User: A binder for this FlbD family flagellar protein from the Terrabacteria group has to cover greasy side chains while satisfying the polar groups and strand backbone among them. How do mutations shift that balance?

The target is: MVLVTRLSGQELVLNCDLIEKIEATPDTVITLSGGSNYMVREGVQEVVDRIIAFRSAVIRAASFPDPGDQSPKLRVVKPVEAEEE

The starting minibinder is: SLLSENFKSEEPRWFSIRVGGEELEVLAKNVRELAFLFVEFLSKLAPGVEVVVPVKKFEENMESYFEELGRKLGIPPEEVARRFAEFVRRNQ

Backbone model:
Amino acid sequence: MVLVTRLSGQELVLNCDLIEKIEATPDTVITLSGGSNYMVREGVQEVVDRIIAFRSAVIRAASFPDPGDQSPKLRVVKPVEAEEE
Amino acid sequence: SLLSENFKSEEPRWFSIRVGGEELEVLAKNVRELAFLFVEFLSKLAPGVEVVVPVKKFEENMESYFEELGRKLGIPPEEVARRFAEFVRRNQ
Repeated sequence: MVLVTRLSGQELVLNCDLIEKIEATPDTVITLSGGSNYMVREGVQEVVDRIIAFRSAVIRAASFPDPGDQSPKLRVVKPVEAEEE
Repeated sequence: SLLSENFKSEEPRWFSIRVGGEELEVLAKNVRELAFLFVEFLSKLAPGVEVVVPVKKFEENMESYFEELGRKLGIPPEEVARRFAEFVRRNQ
């Protein structure tokens, strides 16, 4: 996944696995496989670097789990019926 | 000191997800992390589906994202929210 910023300043999360191309024209334009495109404030290299950083973090977490840090906790404020395990 | 002072000031906190008359809580540092995890969750649940999540809209009306996804998949929106909450727990 990658967090980018539209020219308007709106922050946007997109699935980097669906990115078809990233171009500078002169603003950075990210084109998704469905044909949608987004103009963003980040430079092309910055977008690529963020994607690499995310994928690198996933690999490290799978290879070297932090033994002292448990996964985020879930609690149910209201009971959810059926599957109580 | 670390450039991660934001991590020290961004202690994990509980976020409420209200969907279909249910209220669930998930632990995350901020709404950006939740939106990021939501897109990751969708990528596994519905591979190849183009999903783009504006962070501010996700924060303002998280329920609408679960409702839309529930309609698309034929699953009650509260069940989608429960699966997302479980995904968050496993991936942090």

Reply: Every structure here is computed, and each gain or loss in binding is a model's judgment of the interface, with nothing measured. Each mutant is compared with the working design, the best one up to that point.

User: What do W14E in the binder's first strand, F36L in its first helix and V55W in its second helix do together?

Reply: They bring a large predicted loss. Beforehand, W14 rests on target L74 and R75, F36 covers target M1, V2 and F54, and V55 pairs its backbone with target E11. The mutant cannot be placed reliably, so lost packing and added bulk are both possible causes.

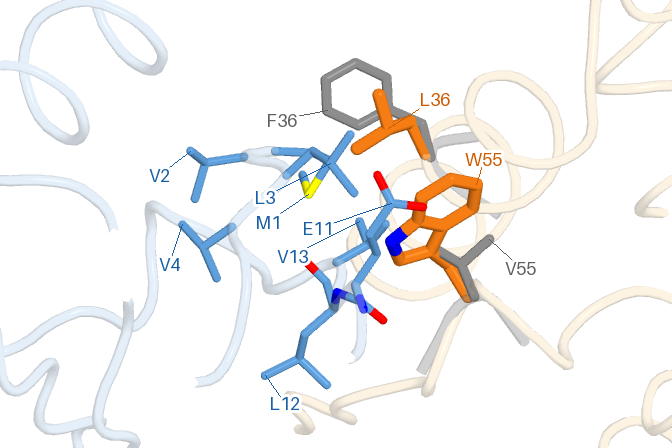
F36L and V55W are overlaid on the earlier pose near target M1, V2 and E11, with old side chains gray, new ones orange and target residues blue. In every panel, a dashed line is a polar contact in that particular model; the discussion ignores those that don't recur across predictions.

User: What about E22M in the second strand, with E50P in a loop?

Reply: Predicted binding is about the same. E50 lies against target L32 and hydrogen-bonds to S36 and the G34 backbone, whereas proline only grazes target L18 and S33. M22 brushes target V76 and P79, where glutamate had no stable partner. New backbone bonds to target K73 and V77 may offset the lost ones. The starting design stays.

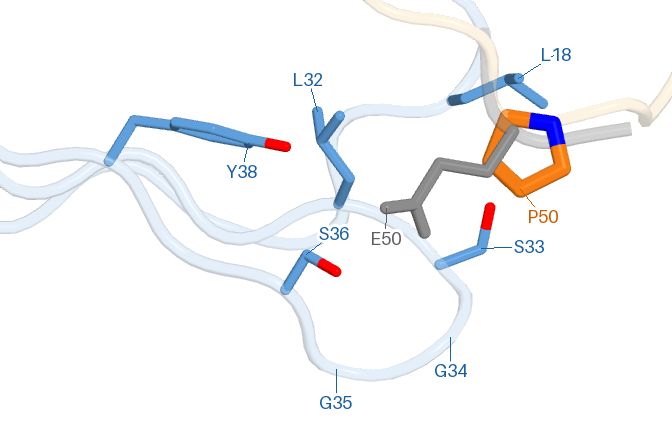
E50P is shown with target L18, L32, S33, G34 and S36.

User: And L2F, in the N-terminal loop?

Reply: The prediction hardly moves. The ring reaches target L3 and R50, where leucine had no lasting contact, but the extra packing brings no evident benefit and is not kept.

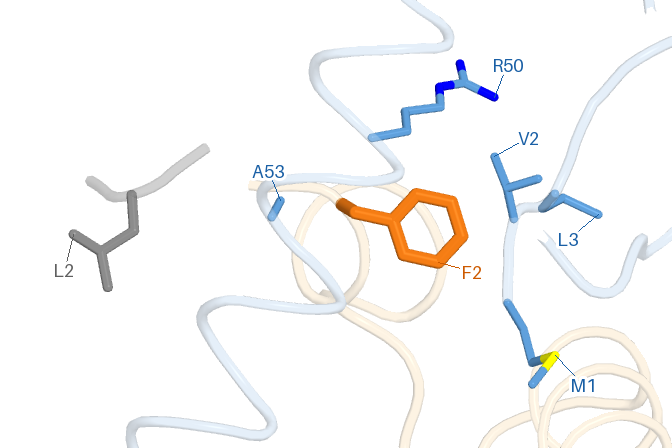
L2F is shown near target L3 and R50, with the old binder overlaid on the new pose.

User: How does E5Y in that loop fare with E40D in the first helix?

Reply: The pair gives a predicted gain and becomes the working design. Y5 settles on target A53 and A57, small nonpolar residues that glutamate did not engage. The shorter D40 keeps target M1 but lets go of F54. The ring may be what helps, though the pose shifts and neither mutation is tested alone.

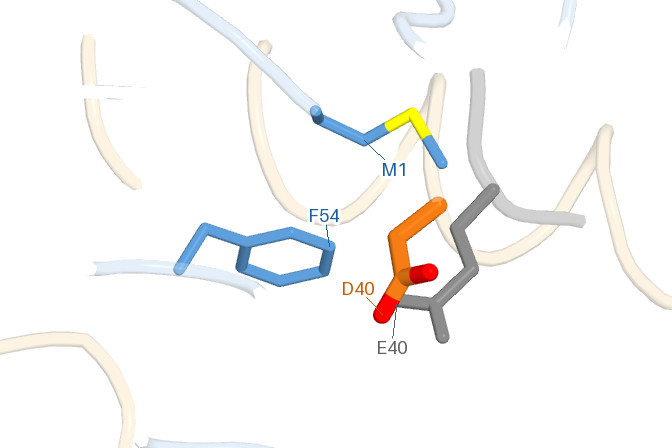
E40D is shown beside target M1 and F54.

User: What if F36Y is combined with E50Y?

Reply: That is a predicted loss, so both are dropped. Y36 keeps target M1 and F54, trades V2 for V13 and hydrogen-bonds to the M1 backbone. Y50 gives up glutamate's packing on target L18 and L32 and its bonds to G34 and S36. That may outweigh the new bond, but the pose also moves.

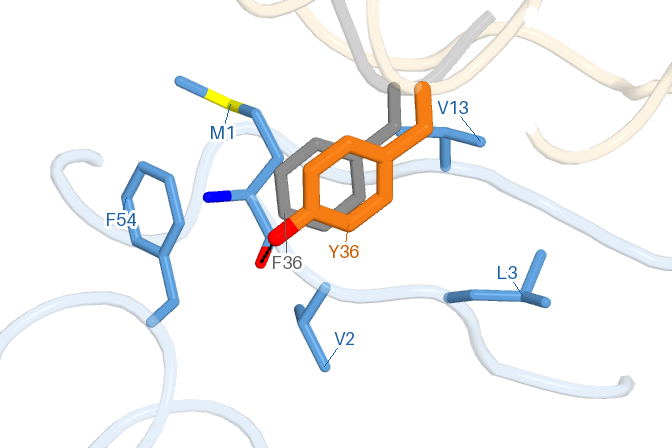
F36Y is shown with target M1, V2, V13 and F54.

User: What comes of Y5R with V52I, both in loops?

Reply: A predicted loss follows, and the working design stands. Arginine leaves the target alanines that Y5 covered. I52 retains valine's contacts with target L12, L14 and Y38 and adds L32, while the pose shifts and binder F36 loses target V2. Either the missing ring or crowding at 52 could be responsible.

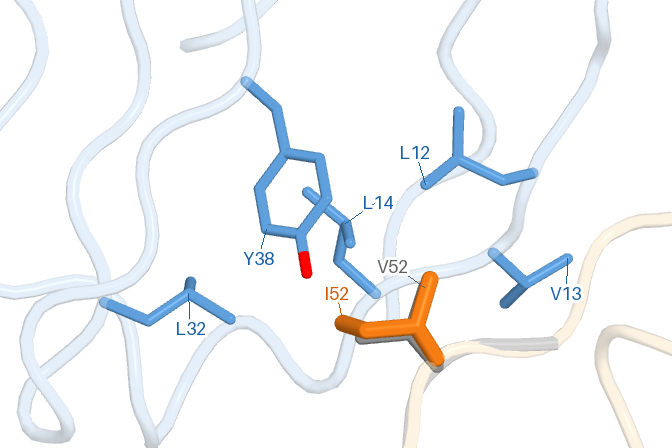
V52I is shown among target L12, L14, L32 and Y38, with the old binder overlaid on the new pose.

User: And P54D, just before the second helix?

Reply: It yields a predicted gain and is carried forward. Proline only skims target E11 and L12. Aspartate sits against target Q10 and L12 and hydrogen-bonds to Q10, which plausibly explains the gain, since proline has no polar side chain to offer.

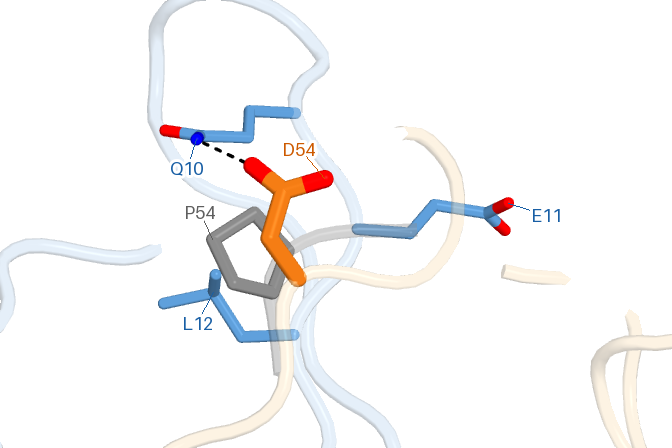
P54D is shown beside target Q10, E11 and L12.

User: What about L37V in the first helix, with V53F in the loop?

Reply: The predicted loss is large, and neither is kept. Position 53 preserves its backbone bond to target V13, and the ring adds packing there. V37 picks up target L74, where leucine had no regular partner. These added contacts do not explain the loss, though the pose shifts.

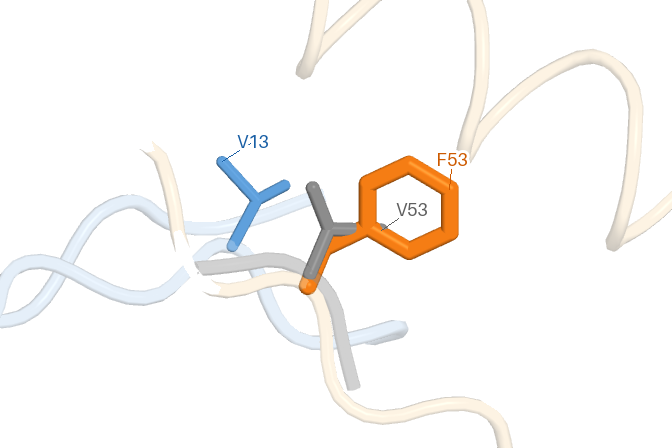
V53F is shown beside target V13, with the old binder overlaid on the new pose.

User: What does L37W do?

Reply: It leaves predicted binding essentially level. Neither side chain holds a contact with the target, so there appears to be room for bulk but no reward. Leucine stays.

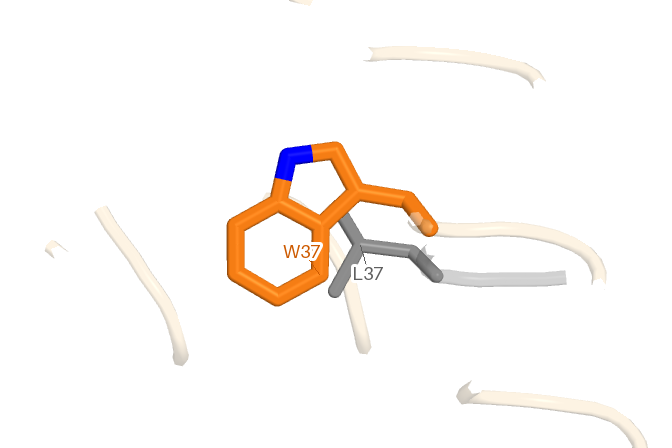
L37W is shown with no target residue close enough to draw.

User: And A35F, in the same helix?

Reply: This mutant suffers a large predicted loss and is discarded. Alanine just touches target V13, and with phenylalanine no dependable pose emerges. The ring probably has no room so near the target's strand.

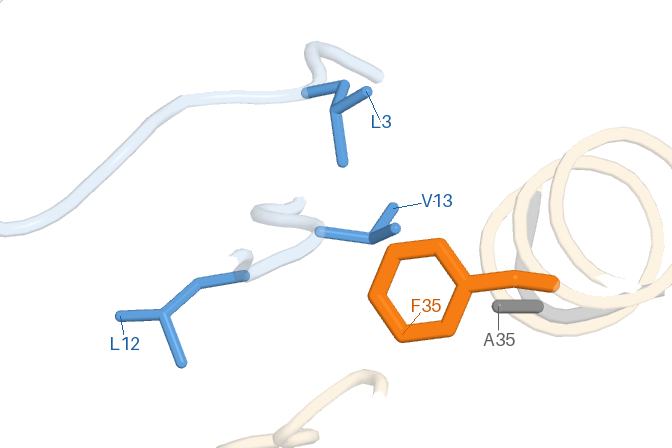
A35F is overlaid on the earlier pose near target L3, L12 and V13.

User: How does D54E compare?

Reply: It is a draw in the predictions, so aspartate remains. Glutamate makes the same hydrogen bond to target Q10 and the same packing on Q10 and L12, suggesting that either length of acid fits.

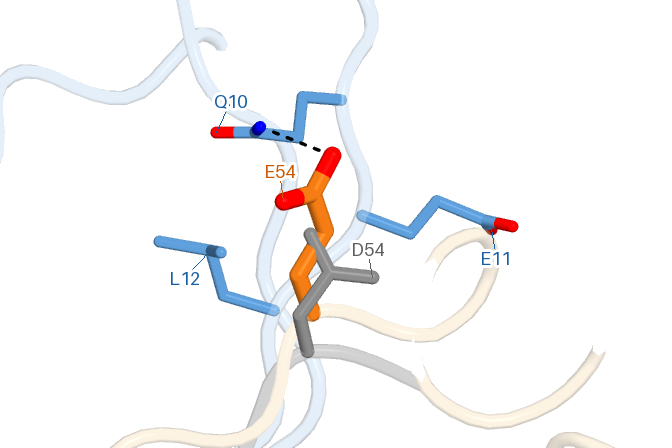
D54E is shown with target Q10, E11 and L12.

User: What about E50F?

Reply: On its own it causes a large predicted loss, so E50 stays. Phenylalanine keeps neither the packing on target L18 and L32 nor the bond to S36. Tyrosine also disengaged here, while the proline mutant held level, so poor accommodation of an aromatic ring may matter as well as the missing bond.

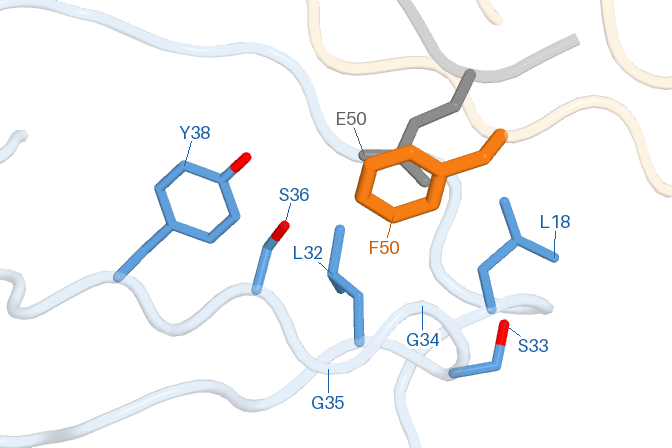
E50F is shown with target L18, L32, S36 and Y38.

User: What happens with L3V near the N-terminus, S43T in the first helix and D54Q?

Reply: Together they produce a large predicted loss and are set aside. Q54 still touches target L12 but loses Q10 and its hydrogen bond. V3 newly brushes target A53, T43 leans more firmly than serine on target N15, and binder Y5 gains target L3. Since glutamate worked at 54, removing the charge is a suspect, though it is not isolated.

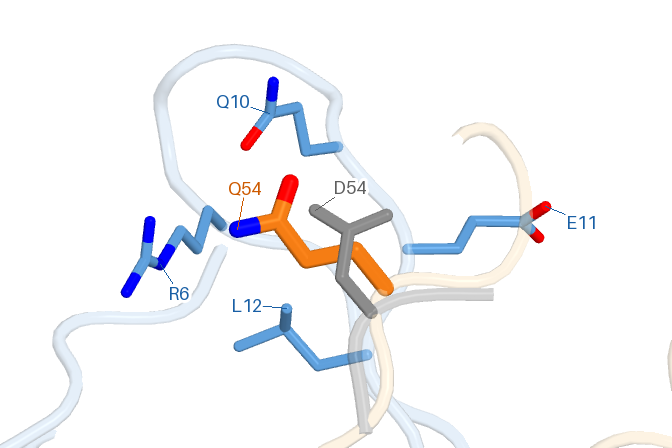
D54Q is shown near target R6, Q10, E11 and L12.

User: And F36I?

Reply: The result is a predicted gain, and this becomes the working design. By this stage F36 rests on target M1 and V2. Isoleucine instead meets target V13 and F54, and binder D40 also reaches F54. Its compact, branched shape may seat the helix better. The earlier leucine and tyrosine came with other mutations, so they cannot be ranked cleanly against it.

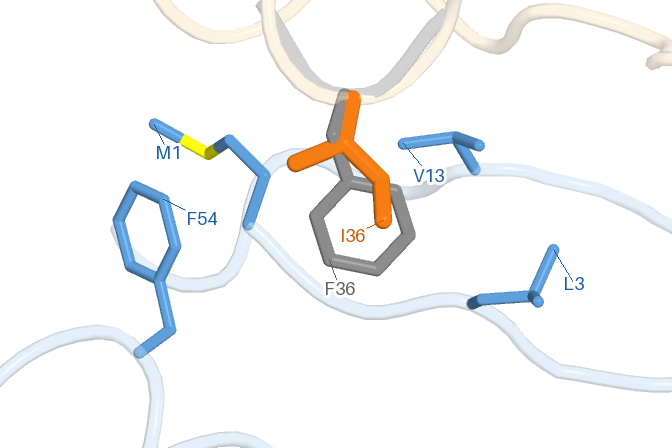
F36I is shown with target M1, V13 and F54, with the old binder overlaid on the new pose.

User: What of N6L and K29H in loops, with L42A in the first helix?

Reply: All three are adopted, with a predicted gain. None of these positions has a persistent target contact before or after. Binder R32 even loses its packing on target E11, as V52 does on target Y38, so the contacts leave this gain unexplained.

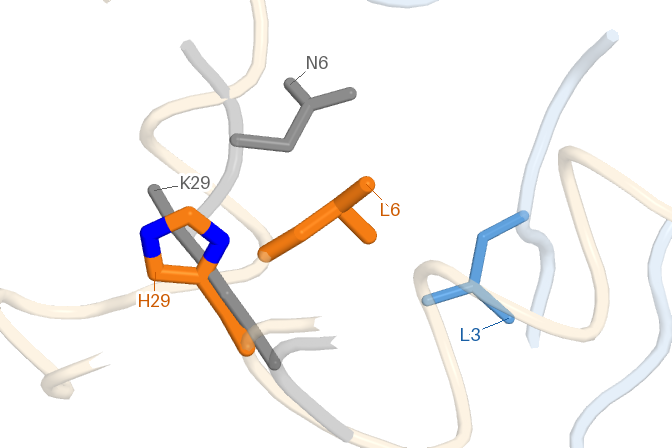
N6L and K29H are shown with target L3.

User: And E25R, in the second strand?

Reply: No real change is predicted, and E25 stays. Glutamate only brushes target K78 and P79, and arginine holds no contact, so charge here seems to matter little.

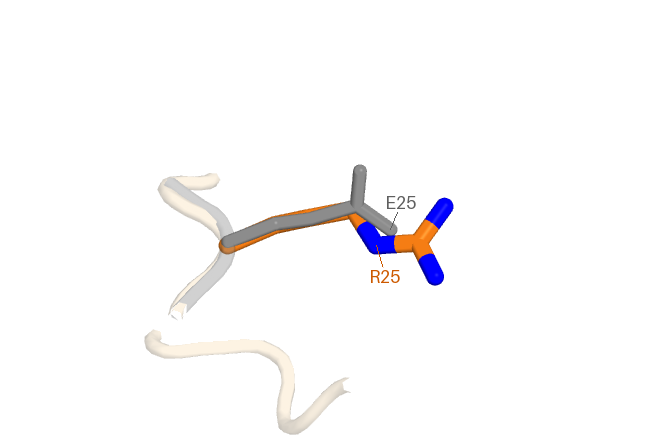
E25R is shown with the old binder overlaid on the new pose and no target residue close enough to draw.

User: Which design comes out best overall?

Reply: The one carrying E5Y, N6L, K29H, F36I, E40D, L42A and P54D, with a confidently modelled interface and a large predicted gain over the start.

Its sequence is: SLLSYLFKSEEPRWFSIRVGGEELEVLAHNVRELAILFVDFASKLAPGVEVVVDVKKFEENMESYFEELGRKLGIPPEEVARRFAEFVRRNQ

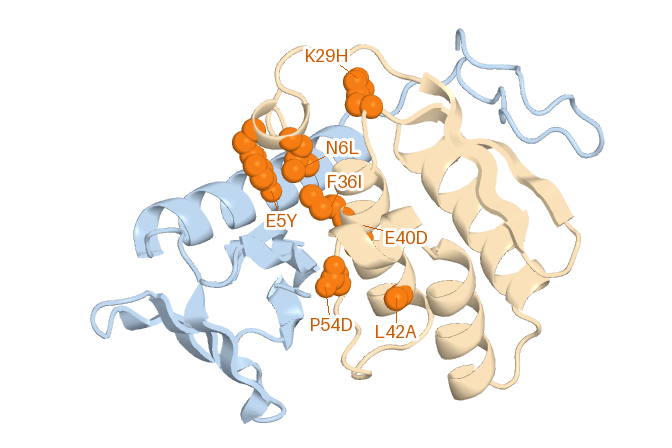
The final complex has the target in pale blue, the binder in pale orange and the mutated side chains as orange spheres.

User: So what does this target want from a binder?

Reply: The predictions favor backbone pairing along its strand, from binder V53 to target V13 and V55 to target E11, with nonpolar packing alongside. That means V52 on target L12 and L14, I36 on target V13 and F54, and V39 on target M1, V13 and N15. Binder D40 also lies on target M1 and F54, while the binder's L2 and L3 cover target A57 and F54.

Around that core, they favor an acid of either length at 54 for target Q10, and retain E50 bonding to target S36 and Y38 and R32 in a salt bridge with target E11. They favor keeping position 35 small and avoiding aromatic rings there and at 50. Bulky residues at 53 and 55 and glutamine at 54 also warrant caution, though they appear only in combined mutants.